The target was small ribosomal subunit protein bS6 from an Omnitrophica bacterium.

Target sequence: MKKYEGMFIIKADLAKEGLEKTATQVQDIIKKQDGSLDNIKEWGKQKLAYPIKKHKEGVYYLIDFHIDTTAIAKIRRSFSLNESILRVLITEQA

Starting antibody Fv, numbered sequentially along each chain: VH: QVQLQESGPGLVAPSQSLSITCTVSGFSLTSFRVNWVRQPPGKGLEWLGMIYTDGGTSYNSALKSRLSISKDNSKSQVFLKMNSLHTDDTARYYCARLTLLSGPYWGQGTTLTVSS VL: DIVLTQSPASLSASVGETVTITCRASGNVGILLAWYQQKQGKSPQLLVYYANNLKDGVPSRFSGSGSGTQYSLKINSLQPEDFGSYYCQHDNSYPVTFGGGTKLEIK

Computed backbone of the complex, before any changes:
Amino acid sequence: MKKYEGMFIIKADLAKEGLEKTATQVQDIIKKQDGSLDNIKEWGKQKLAYPIKKHKEGVYYLIDFHIDTTAIAKIRRSFSLNESILRVLITEQA
Amino acid sequence: QVQLQESGPGLVAPSQSLSITCTVSGFSLTSFRVNWVRQPPGKGLEWLGMIYTDGGTSYNSALKSRLSISKDNSKSQVFLKMNSLHTDDTARYYCARLTLLSGPYWGQGTTLTVSS
Amino acid sequence: DIVLTQSPASLSASVGETVTITCRASGNVGILLAWYQQKQGKSPQLLVYYANNLKDGVPSRFSGSGSGTQYSLKINSLQPEDFGSYYCQHDNSYPVTFGGGTKLEIK
Repeated sequence: MKKYEGMFIIKADLAKEGLEKTATQVQDIIKKQDGSLDNIKEWGKQKLAYPIKKHKEGVYYLIDFHIDTTAIAKIRRSFSLNESILRVLITEQA
Repeated sequence: QVQLQESGPGLVAPSQSLSITCTVSGFSLTSFRVNWVRQPPGKGLEWLGMIYTDGGTSYNSALKSRLSISKDNSKSQVFLKMNSLHTDDTARYYCARLTLLSGPYWGQGTTLTVSS
Repeated sequence: DIVLTQSPASLSASVGETVTITCRASGNVGILLAWYQQKQGKSPQLLVYYANNLKDGVPSRFSGSGSGTQYSLKINSLQPEDFGSYYCQHDNSYPVTFGGGTKLEIK
């Protein structure tokens, strides 16, 4: 089990229910791979430094979590298949 | 408006099987997982299991051999089945969305009495 | 599985008193701990989420604190409507588990 920070940029043009669904899916992908969540921060809608998939804004969502390193490739793939997630950055923490 | 409602038999004999239906509205079962929780009279909350959006399940390890959770997405229904009932299984049974970010939402619960 | 141990199991207090209920986790749950109030015959109602965030509509006399493995729910200036049972719950990992509960009786 290693410590990670995940930064997720979610489409800002989703209705509230769509944002809740996407946030729940992110958490579930981690927990289904026997990960545990330590912290969750939502920074709200932010202007992007450059457009991503034609979107100029995104909702930033940060999760601190622990998971087996071998599961990282699986969760990255699952996140990439989610059309509501514009960007994912997963960083190992000390 | 998110709602969950349990429907069950009320009274069942020992050794029989329990079937409880949770009917949900205001959300899709393809978008959110649903949990089952029970509470014996005068006692605390016991998580029984859950069904994920893709149909996978997780169960309380102490009860896993007797539990089955399934769903019908098109009917907005989640099903709890428990075999080999004992009088200790007498409780109020809830279905719930337990995600803290977007809830939680609990049903009213349905009472099951296991008695001869 | 994370075991949540609540203390005390039961508590009697007078209107106007301040009480504290504790929840200890068998492993680190970070901030992903919630507190519920449950009235007799009703479903649980969320009071506090993410350890210290008060749900909208919950009176400010309720507060949560803690992180890691130790958490507290504090109720200042108890009111008659505060009697009932209180439960902690974690959302750190699967399975979800609950504390054993604290029954609060008002004298």

All structures and binding outcomes here were predicted by computation, not measured.

## Trial 1: CDR-H1, H3 and L1

For the heavy G26S + heavy S102V + light L32Y variant, predicted binding deteriorated sharply, and the starting design was kept. Heavy G26 had grazed target E17, heavy S102 had rested against target E20, and light L32 had packed on L37, D38 and I40 of a target strand. The variant could not be placed reliably on the target. Tyrosine may have crowded the strand, but no single mutation could be blamed.

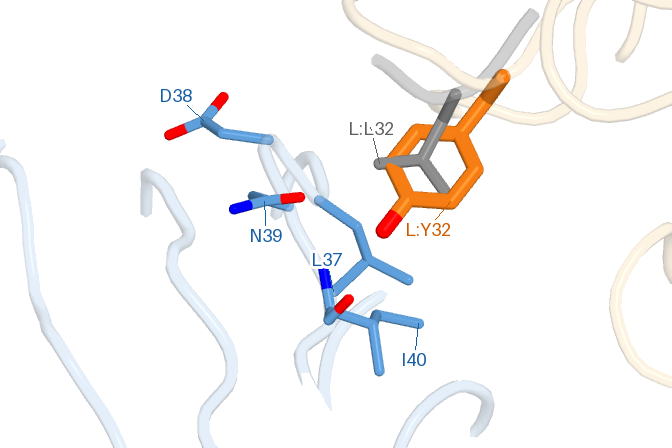
Light L32Y beside target L37, D38, N39 and I40, with the old side chain gray, the new one orange and target residues blue. The close-ups each come from a single predicted structure, whose polar contacts are dashed; some don't hold up in repeat predictions, and the text doesn't count them.

## Trial 2: CDR-L1

Light L32R was expected to lower affinity greatly and was dropped. No dependable complex emerged. Leucine had given target L37 and I40 a compact nonpolar partner, and a long, charged arginine probably suited that patch poorly, even with target D38 nearby.

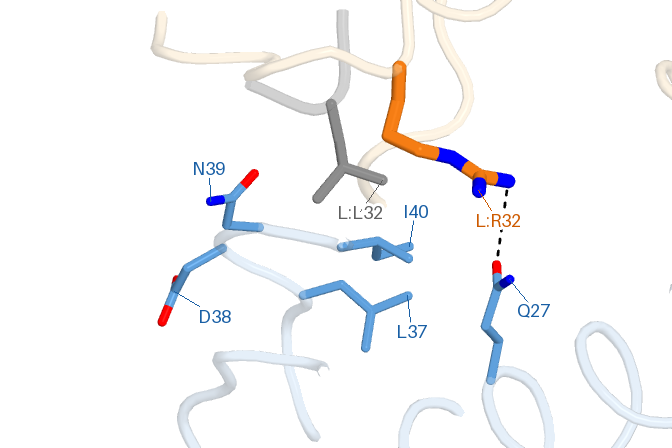
Light L32R near target Q27, L37, D38, N39 and I40.

## Trial 3: CDR-H1

Against the best design so far, heavy G26D was computed to be about flat for binding and was not kept. Aspartate, like glycine, only brushed target E17, apparently too peripheral for the like charges to matter.

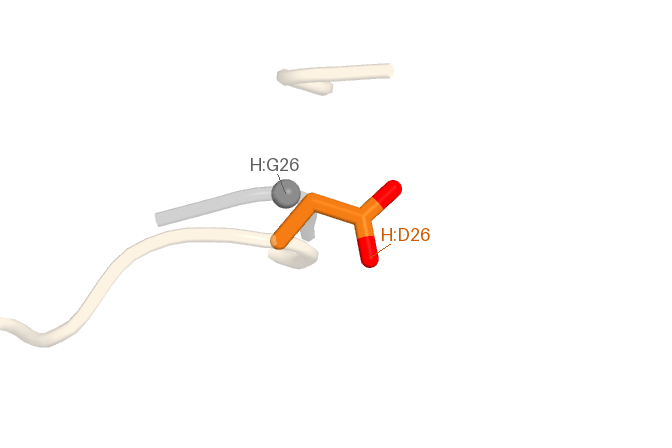
Heavy G26D, with no target residue close enough to be drawn.

## Trial 4: CDR-L2

Light Y50S was a predicted setback and was discarded. Tyrosine had packed on target I40, whereas serine made no lasting contact, and light L32 also lost its packing on target D38. The large ring seemed to cover a nonpolar surface that serine could not reach.

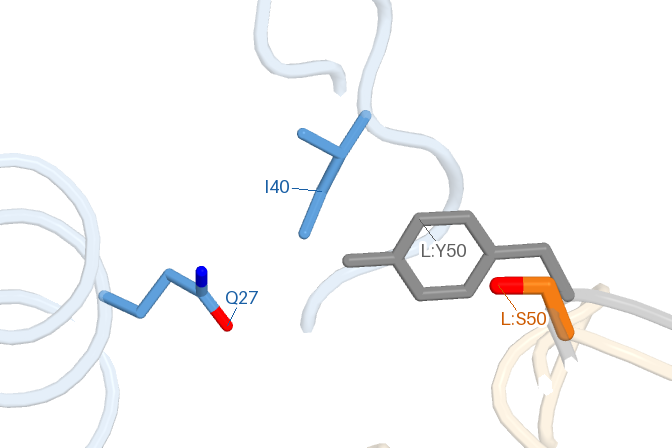
Light Y50S near target Q27 and I40.

## Trial 5: CDR-L3

Modelled engagement of the target waned steeply with light N92Y, which was set aside. Asparagine had hydrogen-bonded to the backbone of target L37, including a main-chain pairing. With tyrosine, no convincing binding mode was found, suggesting little room for a ring where the backbones met.

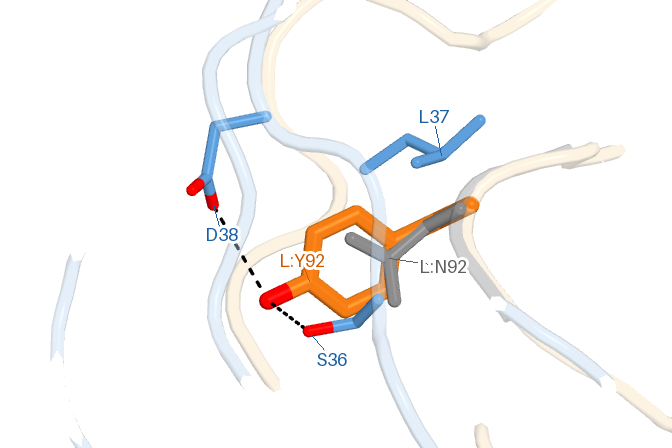
Light N92Y beside target S36, L37 and D38.

## Trial 6: CDR-H3

For the heavy S102T variant, binding probably stayed about the same, so serine remained. Threonine leaned on target E20 as serine had, and its extra methyl group found no new partner.

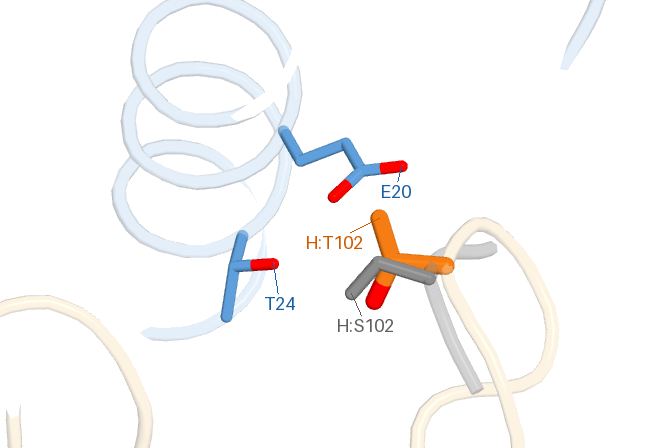
Heavy S102T near target E20 and T24.

## Trial 7: CDR-H2, H3 and L3

Heavy S58R + heavy S102R + light N92S was expected to raise affinity greatly, and all three mutations entered the best design so far. Heavy S58 had made no stable contact, while R58 just reached D34 in a target loop. Heavy R102 still packed on target E20, and the smaller light S92 preserved the hydrogen bonds to the target L37 backbone. Placing positive charges near acidic residues plausibly helped, but the contacts changed little and the credit could not be divided.

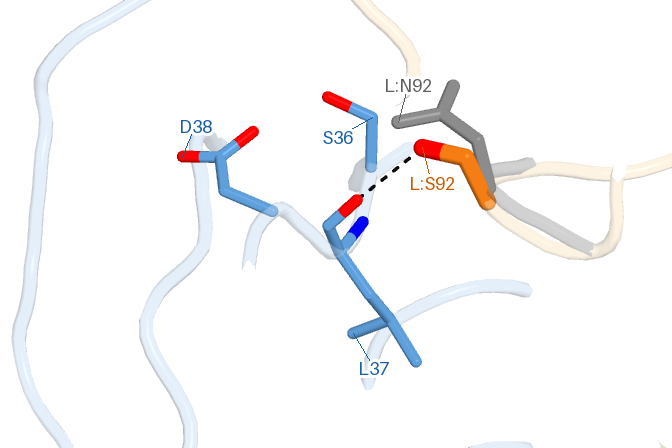
Light N92S beside target S36, L37 and D38.

## Trial 8: CDR-H3 and L3

Compared with the best design so far, heavy R97D + light D91N + light Y94W was computed to be negative for binding and was rejected. Heavy 97 lost its faint contact with target E20. Light N91 still hydrogen-bonded to target K31 but, being neutral, gave up the salt bridge. Light W94 packed on the same lysine but lacked tyrosine's hydrogen bond to target D28. These losses apparently outweighed a new salt bridge from heavy R58 to target D34 and added packing of heavy R33 on target D28.

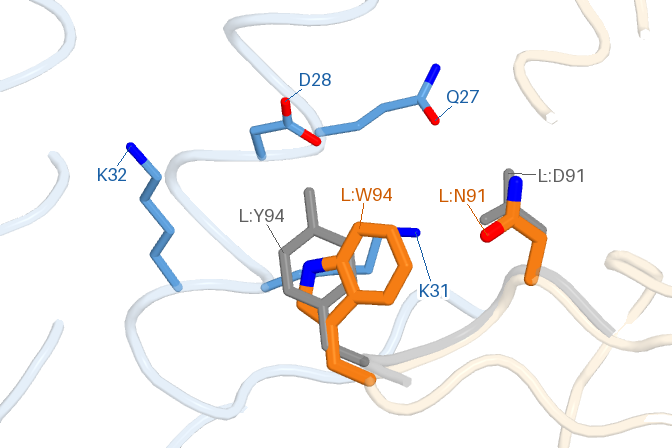
Light D91N and light Y94W near target Q27, D28, K31 and K32.

## Trial 9: CDR-L1 and L3

Light N28P + light L32P + light Y94R was a large predicted setback and went no further. Light N28 had hydrogen-bonded to target D38, light L32 had lain along target L37 to I40, and light Y94 had engaged target D28 and K31. The variant had no reliable placement. The prolines may have distorted CDR-L1, or target K31 may have repelled the arginine.

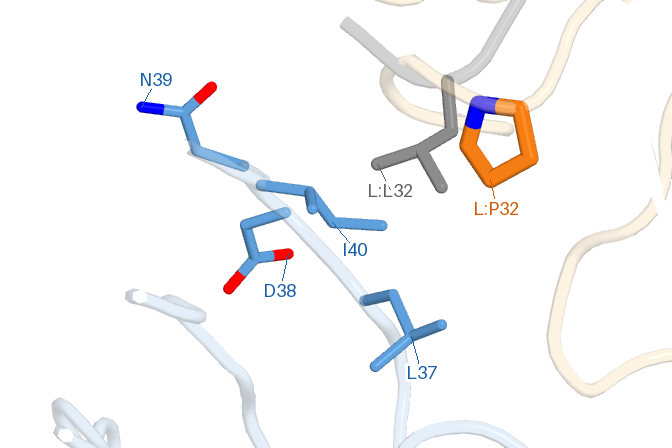
Light L32P beside target L37, D38, N39 and I40.

## Trial 10: CDR-H2, H3 and L1

Predicted engagement fell heavily for heavy Y52R + heavy L101V + light G30F, so none was retained. Heavy Y52 had packed on target K32, heavy L101 had packed on target Y61, and light G30 had skimmed target D38. No trustworthy complex was obtained. An arginine facing a lysine, a shortened nonpolar contact and a bulky replacement for glycine were all possible causes.

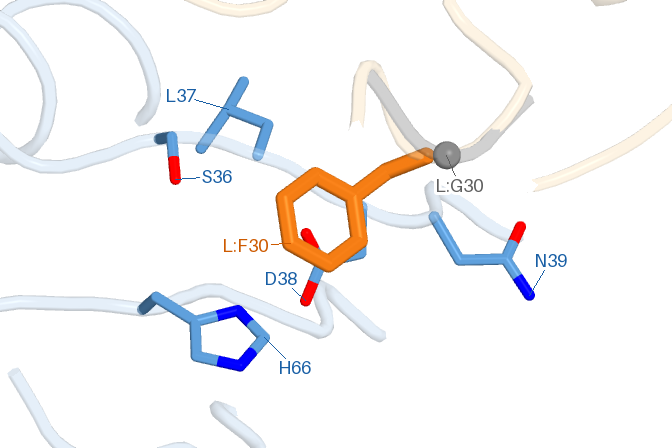
Light G30F, with the variant laid onto the earlier design's pose, near target S36, L37, D38, N39 and H66.

## Trial 11: CDR-L3

For the light S92Q variant, binding probably deteriorated a great deal, and serine stayed. Glutamine abandoned the target L37 backbone, instead bonding to the backbone of target G35 and packing on target S36. Light I31 switched its main-chain pairing from target D38 to L37, light L32 lost target D38, and heavy D54 lost its salt bridge to target K32. The longer side chain seemed to push the antibody out of register with the strand.

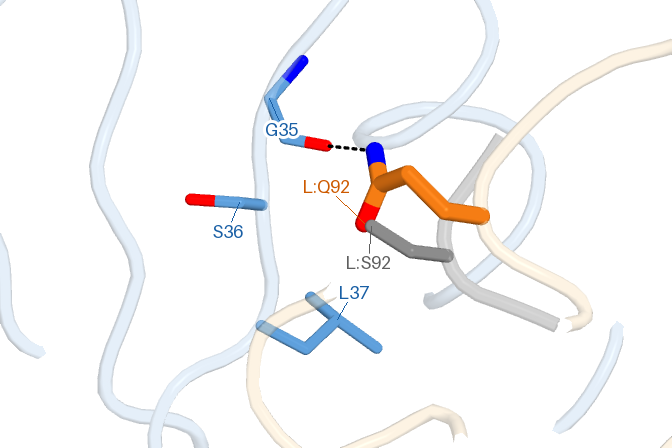
Light S92Q, with the old binder laid onto the new pose, near target G35, S36 and L37.

## Trial 12: CDR-H1

Heavy S31W was expected to leave affinity roughly intact and was not adopted. Tryptophan kept serine's packing on target K21 and added target E17, while heavy F32 gained target T24. Extra contact with this polar helix surface seemed to be worth little.

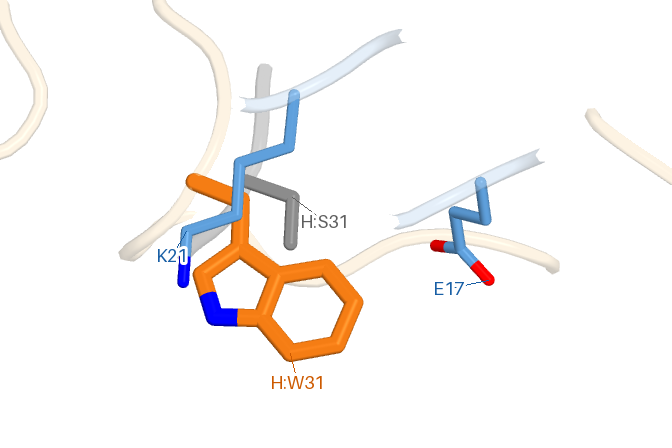
Heavy S31W near target E17 and K21.

## Trial 13: CDR-H3 and L1

The computed outcome for heavy T99S + light N28H + light I31R was negative, leaving the best design so far in place. Heavy 99 lost its slight touch on target T24, and heavy F32 left target K21 as heavy S31 gained target E17. Light H28 kept the hydrogen bond to target D38 and added packing there. Light R31, like isoleucine, paired with the target D38 backbone and packed on target N39. These modest shifts did not clearly explain the decline.

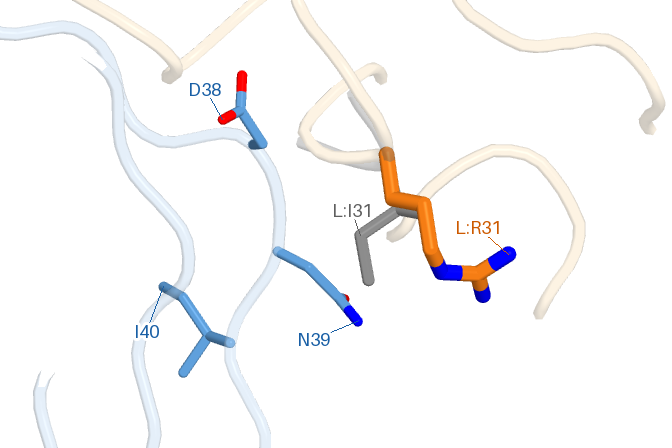
Light I31R beside target D38, N39 and I40.

## Trial 14: CDR-L3

Light S93R was a predicted improvement and joined the best design so far. Arginine packed on target S36, as serine had. The gains lay elsewhere: heavy R33 packed on target D28, and light Y50 hydrogen-bonded to target E42. The benefit may therefore have come from a subtle reseating of the antibody.

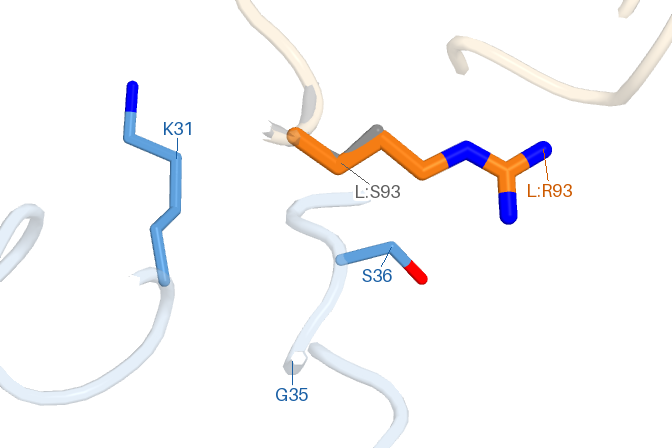
Light S93R near target K31, G35 and S36.

## Trial 15: CDR-H3, L1 and L3

Modelled engagement weakened drastically with heavy R102Q + light G30T + light S92Y, and the set was discarded. Heavy R102 by now formed a salt bridge with target E42, which glutamine could not supply. Light G30 had lain at the edge of target D38, and light S92 had held the target L37 backbone. The variant found no credible binding mode, echoing the earlier tyrosine at light 92, though the other mutations may have contributed.

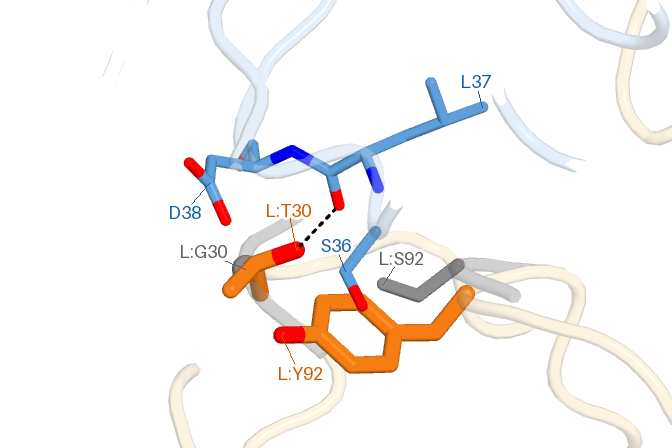
Light S92Y and light G30T near target S36, L37 and D38.

## Trial 16: CDR-H1

For the heavy S31N variant, binding probably persisted about unchanged, so it was not carried forward. Asparagine kept the packing on target K21 and added hydrogen bonds to target E17 and K21. Such bonds on an exposed surface may merely replace bonds to water.

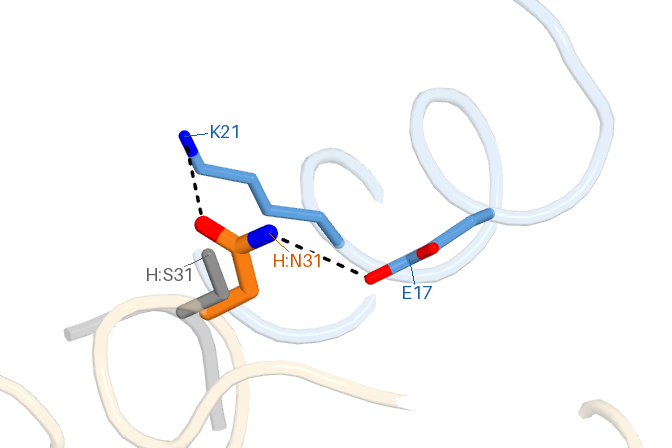
Heavy S31N near target E17 and K21.

## Trial 17: CDR-H1, H3 and L1

Heavy F32Y + heavy R102Y + light G30F was expected to lower affinity substantially and was rejected. Heavy Y32 gained a hydrogen bond to target E20 but left target K21. Heavy Y102 traded the salt bridge to target E42 for a hydrogen bond and packing on target E20, A23 and E42. Light F30 packed on target D38 and H66. Meanwhile, the heavy R97 salt bridge to target E20 disappeared, as did the bonds from light I31 to target D38 and light Y50 to target E42. The new contacts apparently could not replace the lost charge and backbone pairing.

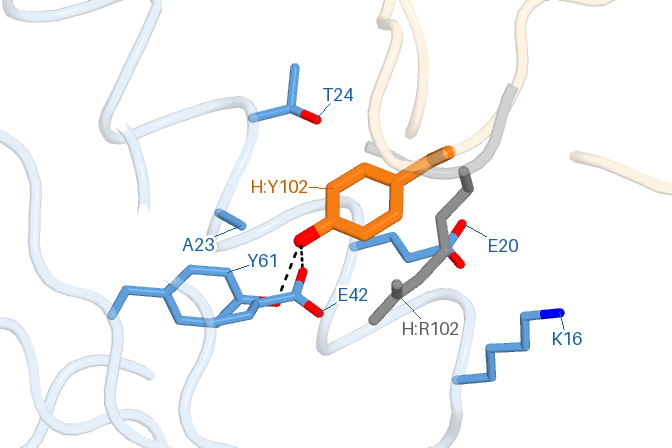
Heavy R102Y among target K16, E20, A23, T24, E42 and Y61.

## Trial 18: CDR-H1, L2 and L3

Computed against the best design so far, heavy F32K + light Y50E + light S92H was strongly negative for binding and was dropped. Heavy F32 had packed on target E17, E20 and K21, light Y50 had engaged target I40 and E42, and light S92 had bonded to target L37. The resulting complex was too uncertain to interpret. Losing aromatic packing, setting glutamate near target E42 and crowding light 92 could each have hurt.

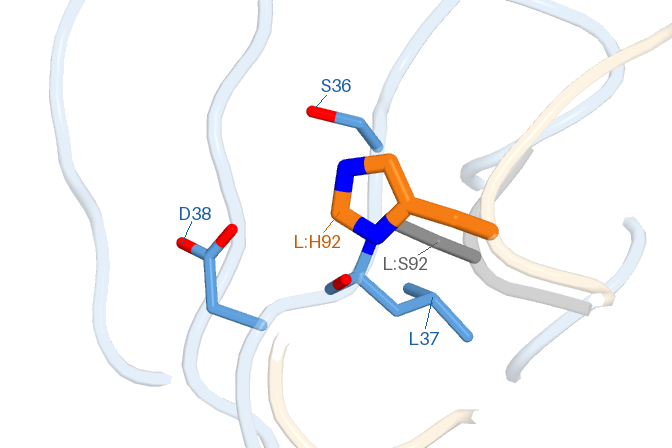
Light S92H, with the variant laid onto the earlier design's pose, near target S36, L37 and D38.

## What the predictions favored

The best design overall carried heavy S58R + heavy S102R + light N92S + light S93R. It had a confidently modelled interface and was predicted to bind far better than the start.

Final sequence: VH: QVQLQESGPGLVAPSQSLSITCTVSGFSLTSFRVNWVRQPPGKGLEWLGMIYTDGGTRYNSALKSRLSISKDNSKSQVFLKMNSLHTDDTARYYCARLTLLRGPYWGQGTTLTVSS VL: DIVLTQSPASLSASVGETVTITCRASGNVGILLAWYQQKQGKSPQLLVYYANNLKDGVPSRFSGSGSGTQYSLKINSLQPEDFGSYYCQHDSRYPVTFGGGTKLEIK

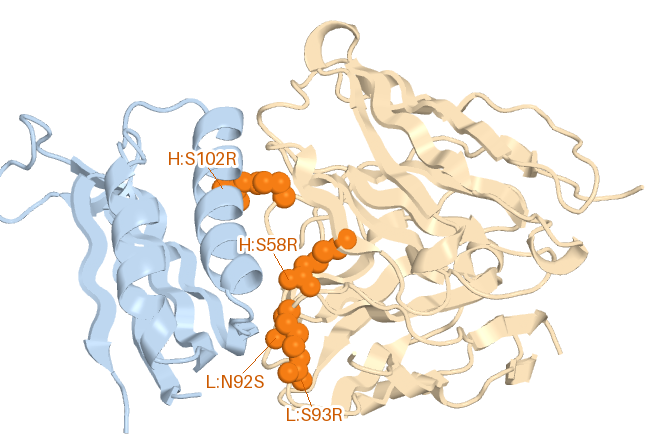
The whole final complex, with the target pale blue, the binder pale orange and side chains that differ from the start as orange spheres.

Along the target strand, the predictions favored main-chain pairing of light 31 with target D38 and light 92 with target L37. Light 92 suited a small polar residue, serine or asparagine, while light L32 and light Y50 supplied nonpolar and aromatic packing on target I40. Arginine was preferred to serine at light 93.

Around the target helix and its neighbors, the favored design matched charges. Heavy R33, R58, R97 and R102 paired with target D28, D34, E20 and E42, respectively, while heavy D54 and light D91 paired with target K32 and K31. Heavy F32, heavy Y52 and light Y94 laid aromatic rings against the helix. These residues were not tested singly, so their individual worth remained uncertain.

The predictions argued against long or bulky residues at light 92, replacing leucine at light 32, shrinking light 50 and, more tentatively, giving up salt bridges. Heavy 26 and heavy 31 tolerated the changes tried but offered no predicted gain.